Substitutions in a minibinder against exo-alpha-sialidase

The target was exo-alpha-sialidase, possibly a single domain of it: MAPALDGEFGFAASGTCISTAAGRWYLASGGVDPGRVLRSPDGYHWDASGSEIGGGASVGVFSVRFRDAFRGIATGGDFNVANGSAYTSAWSQDGGETWTASEVFPGGYRSGASWAPGLCGVAVAVGPSGSDFTLDGGRTWKTFDTGSFDSVECLSGRVCWASGSRGRVGKLTLR

Starting binder: DETVEMEFLEFYIESDGDKKRYIFRRLRATVKMDAKGKLTIEEVFEEELEVTDPEEAIELAKKLLQ

The two are predicted to dock like this:
């Protein structure tokens, strides 16, 4: 496995460009085409897969989150085109070995995403131009808010917290 | 039949020079997915509150984010 492409780097907008799940590490990348998801079972041996999100100087995968050994979502896009919706998300059902682009993308570049623990298929994505909801594991997304956020984390008890620039805070409660 | 009820509370500060406005927004909505896989969000309620006193903003945050 090649560890990195020339000019490839991780975007740190949300803090979930690195994550762990089911005994694996995941890294999101951009900076060059293609934007990739790197994964490792031990932190020493890495492989990479194409994300369907793309890559470039301002384009890549910004967040990668797995809910278990198999099911994951990736979000990203072009941070210079906040409302650019095309190819801003993808999903995996094989632990990140392959990725499929969403059928309906979020409403724009999404820097952070989180699964809602205990709710099958439910996740939230946030970004500078808005936030989106999925009920089908990232296959389709729908925008519910246009406020600017950078990162989101959903906790047990059906509560998600989002944060953005200049002290912006969001609390999402699900029932 | 996939239905989730949601409440989204957000807080942010708008600055105009030295003047600050403390803004709280509350959205209540129903998120649904039908049998054909179509995802919809039906807004039930949306409200925005604005205060300029930082002490009042702290007290409002305590009430709303609890």
């Amino acid at each position: 496995m090649a560890p990195a492409l020339d000019g490839e780097f991780g975007f740190a907008a949300s803090g979930t460009c690195i994550s762990t799940a089911a005994g694996r590490w995941y890294l999101a990348s951009g900076g060059v085409d293609p934007g990739r998801v790197l994964r490792s079972p031990d932190g020493y041996h890495w492989d990479a897969s194409g994300s369907e999100i793309g890559g470039g100087a301002s384009v890549g995968v910004f967040s990668v989150r797995f809910r278990d050994a198999f099911r994951g979502i990736a979000t990203g896009g072009d941070f210079n085109v906040a409302n650019g919706s095309a190819y801003t998300s993808a999903w995996s059902q094989d632990g990140g070995e392959t990725w499929t682009a969403s059928e309906v993308f979020p409403g724009g570049y999404r820097s952070g995403a989180s699964w809602a623990p205990g709710l099958c298929g439910v996740a939230v994505a946030v970004g500078p131009s808005g936030s989106d909801f999925t009920l089908d594991g990232g296959r389709t997304w729908k925008t519910f808010d246009t406020g600017s956020f950078d990162s989101v984390e959903c906790l047990s008890g059906r509560v998600c917290w989002a944060s953005g620039s200049r002290g912006r805070v969001g609390k999402l409660t699900l029932r | 039949d996939e239905t989730v009820e949601m409440e989204f509370l957000e807080f942010y500060i708008e600055s105009d020079g030295d003047k600050k406005r403390y803004i709280f927004r509350r959205l209540r909505a129903t998120v649904k997915m039908d049998a054909k896989g179509k995802l919809t969000i039906e807004e039930v309620f949306e409200e925005e509150l604005e205060v300029t006193d930082p002490e009042e903003a702290i007290e409002l945050a305590k009430k709303l984010l609890q």

Every structure and effect described here came from computational prediction of the complex, and none was measured.

After E7R, R25Y and L27Y, the binder was predicted to bind far more loosely. In the starting binder, Glu7 had paired its backbone with target Thr173, Arg25 had formed a salt bridge with target Asp145, and Leu27 had rested against target Phe144. The variant could not be placed reliably on the target, so no new contacts explained the loss. The starting design remained the parent sequence.

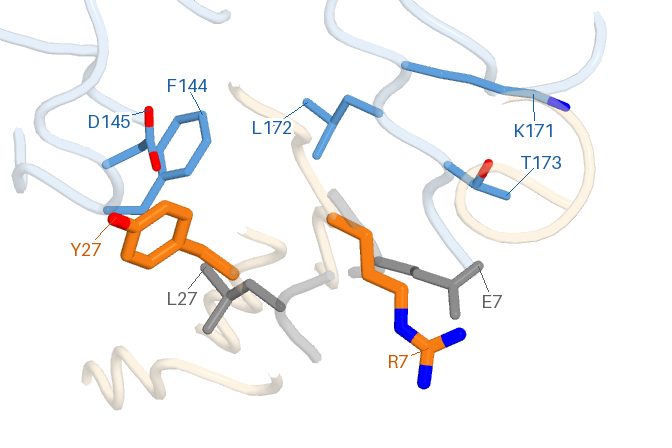
E7R and L27Y laid onto the parent's pose near target Phe144, Asp145 and Thr173, with old side chains gray, new ones orange and target residues blue. Only one of the repeated predictions is pictured each time, with dashes for its possible hydrogen bonds; only those that persist from model to model count as bonds in the text.

For L27V, L39R and Q66R, predicted binding moved sharply downward. Binder Leu39 had lain against target Leu135, Trp141 and Lys142. Arginine kept the Leu135 contact and hydrogen bonded to target Thr140 and the Trp141 backbone, but binder Val4 and Val31 came away from Leu135, and Val27 only grazed target Phe144. A backbone hydrogen bond from binder Arg66 to target Lys171 also appeared. The polar gains apparently did not repay the lost nonpolar packing, and the variant was dropped.

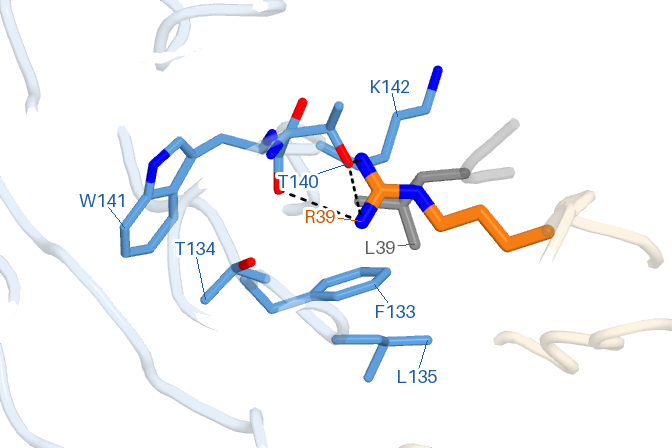
L39R with target Leu135, Thr140, Trp141 and Lys142.

F8Y, L9Y and E10I made modelled binding much weaker. Binder Phe8 had occupied a largely hydrophobic site lined by target Phe144, Phe149 and Leu172, while binder Glu10 had formed a salt bridge with target Arg168. Burying a tyrosine hydroxyl may have been costly, but the variant had no dependable pose in which to check this. None of the substitutions was kept.

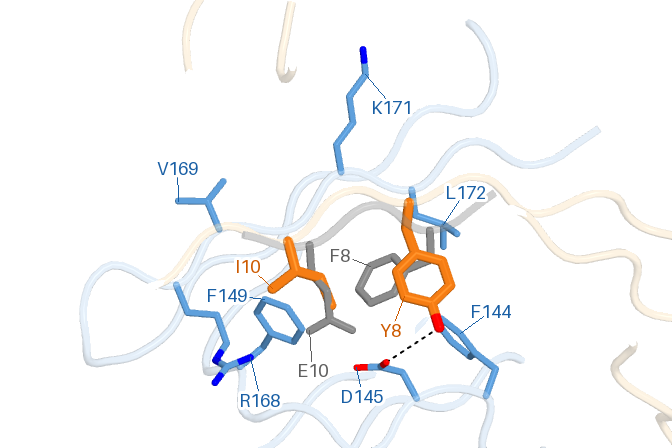
F8Y and E10I with target Phe144, Phe149, Arg168 and Leu172.

The variant carrying E5I, F8Q and Y12W was predicted to associate far less readily than the parent sequence. Binder Gln8 hydrogen bonded to target Asp145 and still touched Leu172, but gave up the target's Phe144 and Phe149 rings. Binder Ile5 and Trp12 kept their predecessors' contacts, which suggested that a polar side chain in the hydrophobic site was the main cost. Some packing was also lost at binder positions 31, 33 and 39, and the variant was set aside.

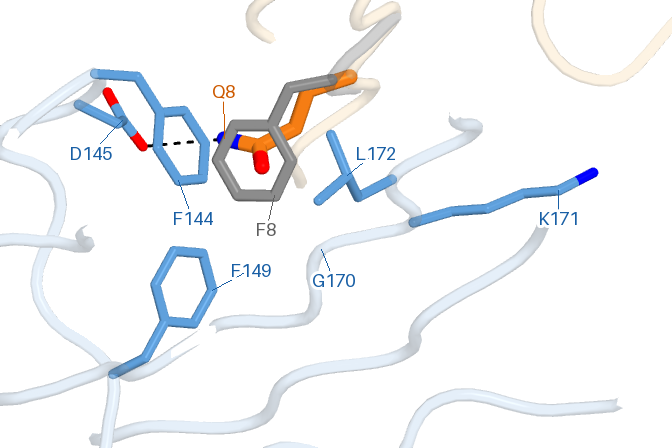
F8Q with target Phe144, Asp145, Phe149 and Leu172.

The read on E5G, E7Q and F11L was a loss in predicted affinity. All three positions kept their backbone hydrogen bonds, to target Arg175, Thr173 and Val169 respectively, so the contacts did not explain the result. Glycine generally destabilizes strands and may have loosened this one. The parent sequence was retained.

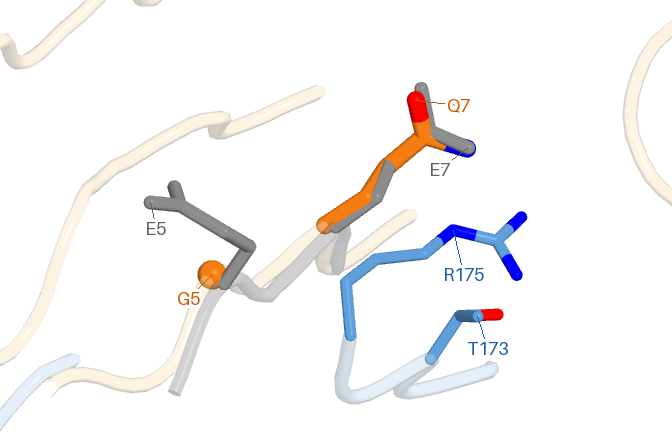
E5G and E7Q with target Thr173 and Arg175.

After E10S, L27I and E48Q, the binder was expected to bind about as before. Binder Ser10 lost the salt bridge to target Arg168 but also removed a negative charge from beside target Asp145, and these effects may have cancelled. Binder Ile27 only brushed target Phe144, and position 48 had no steady target contact in either form. The substitutions were not carried forward.

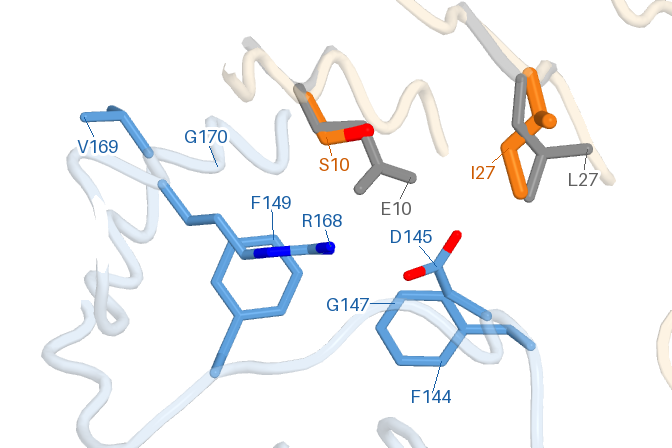
E10S and L27I with target Phe144, Asp145, Phe149 and Arg168.

For E2T, R25Y and L65M, predicted binding showed no real shift. Binder Tyr25 gave up the salt bridge to target Asp145, while Thr2 settled against target Leu135. Binder Met65 kept leucine's contact with target Trp161 and its backbone hydrogen bond to Lys171. The salt bridge seemed either dispensable or offset by new contacts, including those of binder Leu39 with target Phe133 and Thr140. The parent sequence stood.

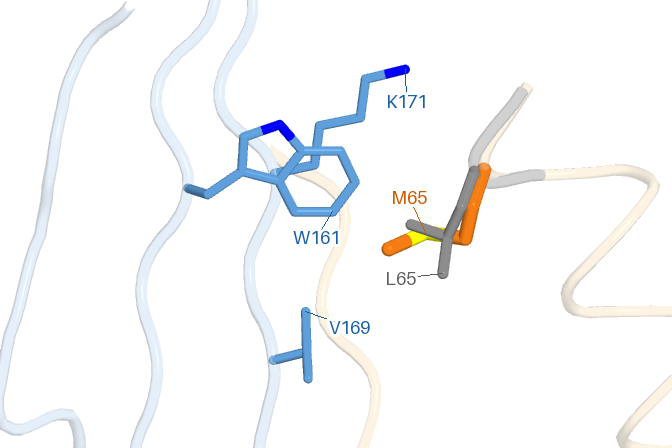
L65M with target Trp161, Val169 and Lys171.

E2W, E10F and Y12K made computed binding far weaker. Binder Glu10 and Tyr12 had both engaged target Arg168, one by charge and the other by packing. Removing the acid and putting lysine near that arginine may have created repulsion, although no trustworthy pose emerged to show it. The variant was discarded.

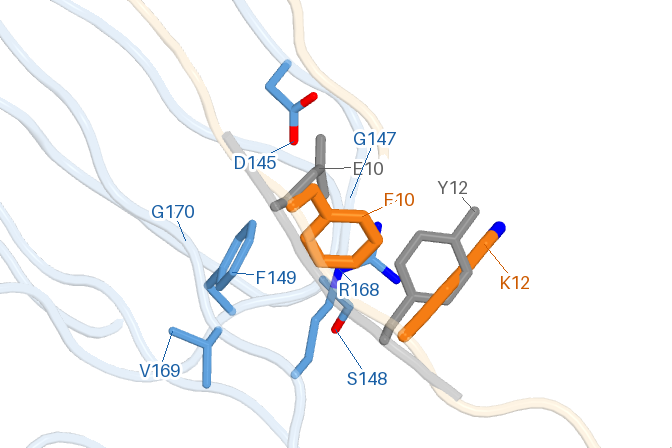
E10F and Y12K laid onto the parent's pose near target Asp145, Phe149 and Arg168.

With E2R, Y12W and S15E, the binder was predicted to associate more readily than the parent sequence. Binder Glu2 had hardly reached target Leu135, whereas Arg2 hydrogen bonded to the backbones of target Cys120 and Leu135. Arginine's length and hydrogen bond donors suit exposed carbonyls, making it a plausible contributor, though its effect was not isolated. Binder Trp12 lay against target Arg168 as tyrosine had, Glu15 made no steady contact, and Leu27 eased away from target Phe144. This variant became the parent sequence.

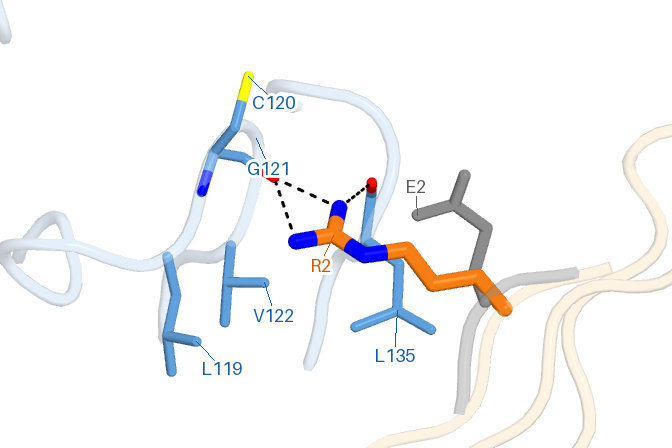
E2R with target Cys120, Gly121, Val122 and Leu135.

R2E, E10K and L65Q read as a loss in modelled affinity. Restoring binder Glu2 removed the hydrogen bonds to the target backbone, consistent with a useful role for Arg2. Binder Lys10 formed a salt bridge with target Asp145, but the bridges from binder position 10 to target Arg168 and from binder Arg25 to Asp145 disappeared. Binder Gln65 still engaged target Lys171. The cost could not be assigned to one substitution, and all three were dropped.

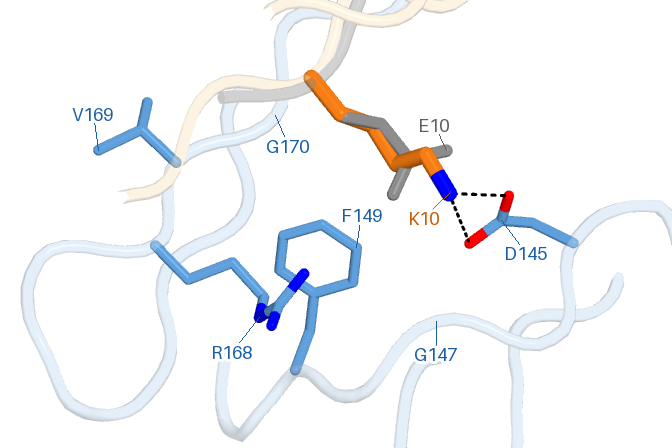
E10K with target Asp145, Phe149 and Arg168.

After E5D, F8W and L65M, predicted binding stayed much as it was. Binder Trp8 retained the packing of phenylalanine and added a hydrogen bond to target Asp145, while binder Glu10 slipped off target Phe149. Binder Asp5 and Met65 preserved their backbone hydrogen bonds. The site evidently had room for a larger ring without a clear benefit, and the parent sequence was unchanged.

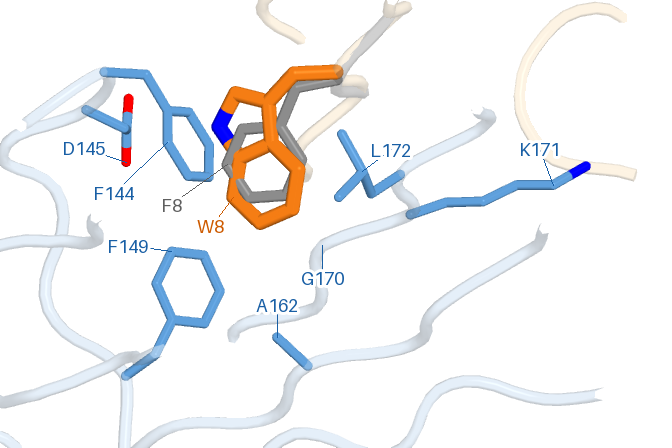
F8W with target Phe144, Asp145, Phe149 and Leu172.

For E7R, L27A and L39E, the direction of predicted binding was steeply downward. Binder Glu39 lost leucine's packing against target Leu135, Trp141 and Lys142 and brought a negative charge close to target Asp136, a likely double penalty. Binder Ala27 no longer reached the target, while Arg7 kept its backbone pairing. Both variants with a charge at position 39 had also shortened Leu27, so those effects could not be separated. This one was not kept either.

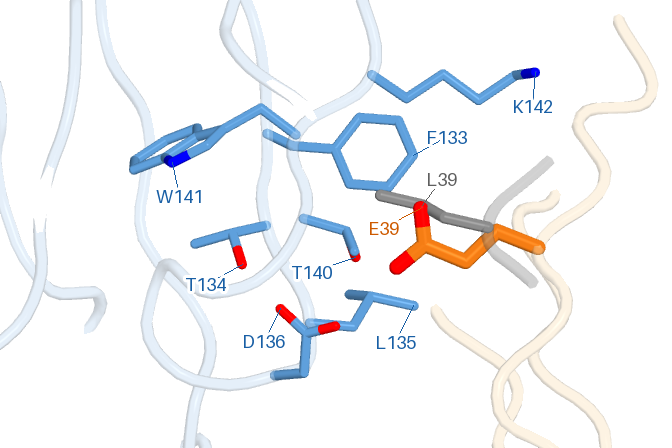
L39E with target Leu135, Asp136, Trp141 and Lys142.

R2Q, V4A and F11Y made expected binding much weaker. Binder Gln2 lost the hydrogen bonds to the target backbone, and Ala4 lost valine's contacts with target Leu135 and Leu174. Binder Val31, Met33 and Leu39 also shed contacts, while Tyr11 remained paired with target Val169. The pattern suggested that the start of the binder's first strand helped seat this end of the interface. The parent sequence was retained.

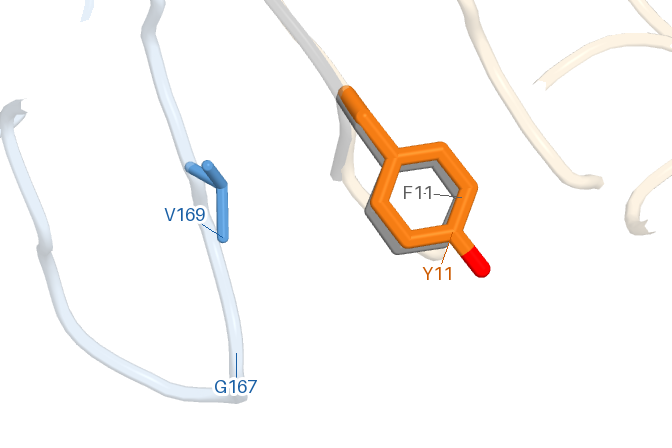
F11Y with target Gly167 and Val169.

The L9Q, V31F and L64M variant was modelled as associating more readily than the parent sequence. Binder Val31 had touched target Phe133 and Leu135, and the larger Phe31 also reached Phe144 and Leu174. Binder Met64 lay against target Val169 and Gly170 and made a backbone hydrogen bond to Lys171, where leucine had made no steady contact. Binder Gln9 kept its backbone pairing, and Ile13 gained one with target Arg166. Fuller coverage of nonpolar surface probably helped, though the credit belonged to the set. All three entered the parent sequence.

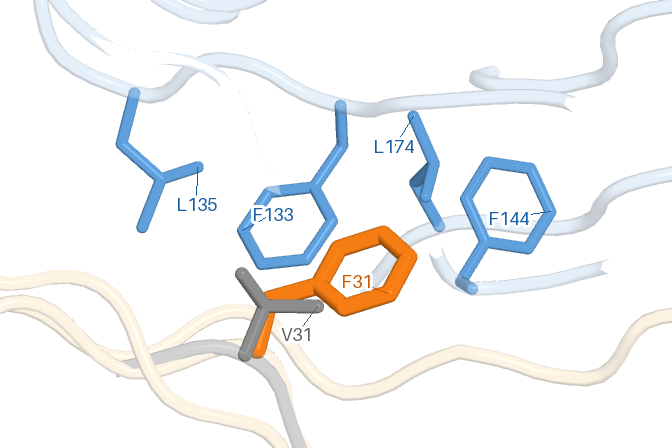
V31F with target Phe133, Leu135, Phe144 and Leu174.

The read on F8M, R25T and L39N was no real difference in predicted affinity. Binder Met8 covered less than phenylalanine but still met target Phe149 and Leu172, and Thr25 lost the salt bridge to target Asp145. Binder Asn39 stayed against target Phe133 and Lys142 and hydrogen bonded to Thr140, suggesting that a neutral polar residue could fit there, at least alongside binder Phe31. The variant was not adopted.

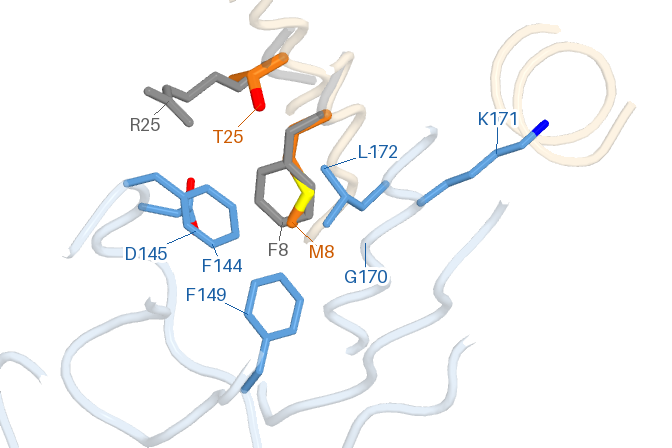
F8M and R25T with target Phe144, Asp145, Phe149 and Leu172.

The best design overall carried E2R, L9Q, Y12W, S15E, V31F and L64M: DRTVEMEFQEFWIEEDGDKKRYIFRRLRATFKMDAKGKLTIEEVFEEELEVTDPEEAIELAKKMLQ

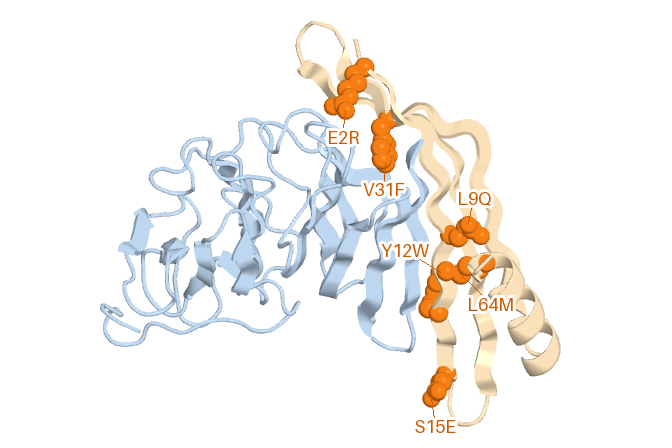
The final complex, with the target pale blue, the binder pale orange and side chains that differ from the start as orange spheres.

The predictions favored a binder whose first strand paired with the target backbone through positions 5, 7, 9, 11 and 13, with nonpolar side chains covering the adjoining surface. Binder position 8 suited phenylalanine, tryptophan or methionine against target Phe149 and Leu172. Binder Phe31, supported by Val4, Met6, Met33, Leu39 and Ile41, covered the patch around target Phe133, Leu135, Phe144 and Leu174. At the edges, the favored binder had Arg2 reaching the target backbone, an aromatic residue at position 12 against target Arg168, and Met64 and Leu65 against target Val169 and Trp161. The salt bridges from binder positions 10 and 25 each appeared replaceable.

The predictions disfavored variants with glutamine or tyrosine at binder position 8, a charge at position 39, a shortened side chain at position 4 or 27, glycine in the pairing strand, or replacement of Arg2, Glu7 or Phe11. Because every substitution came with others, each of these preferences remained an inference.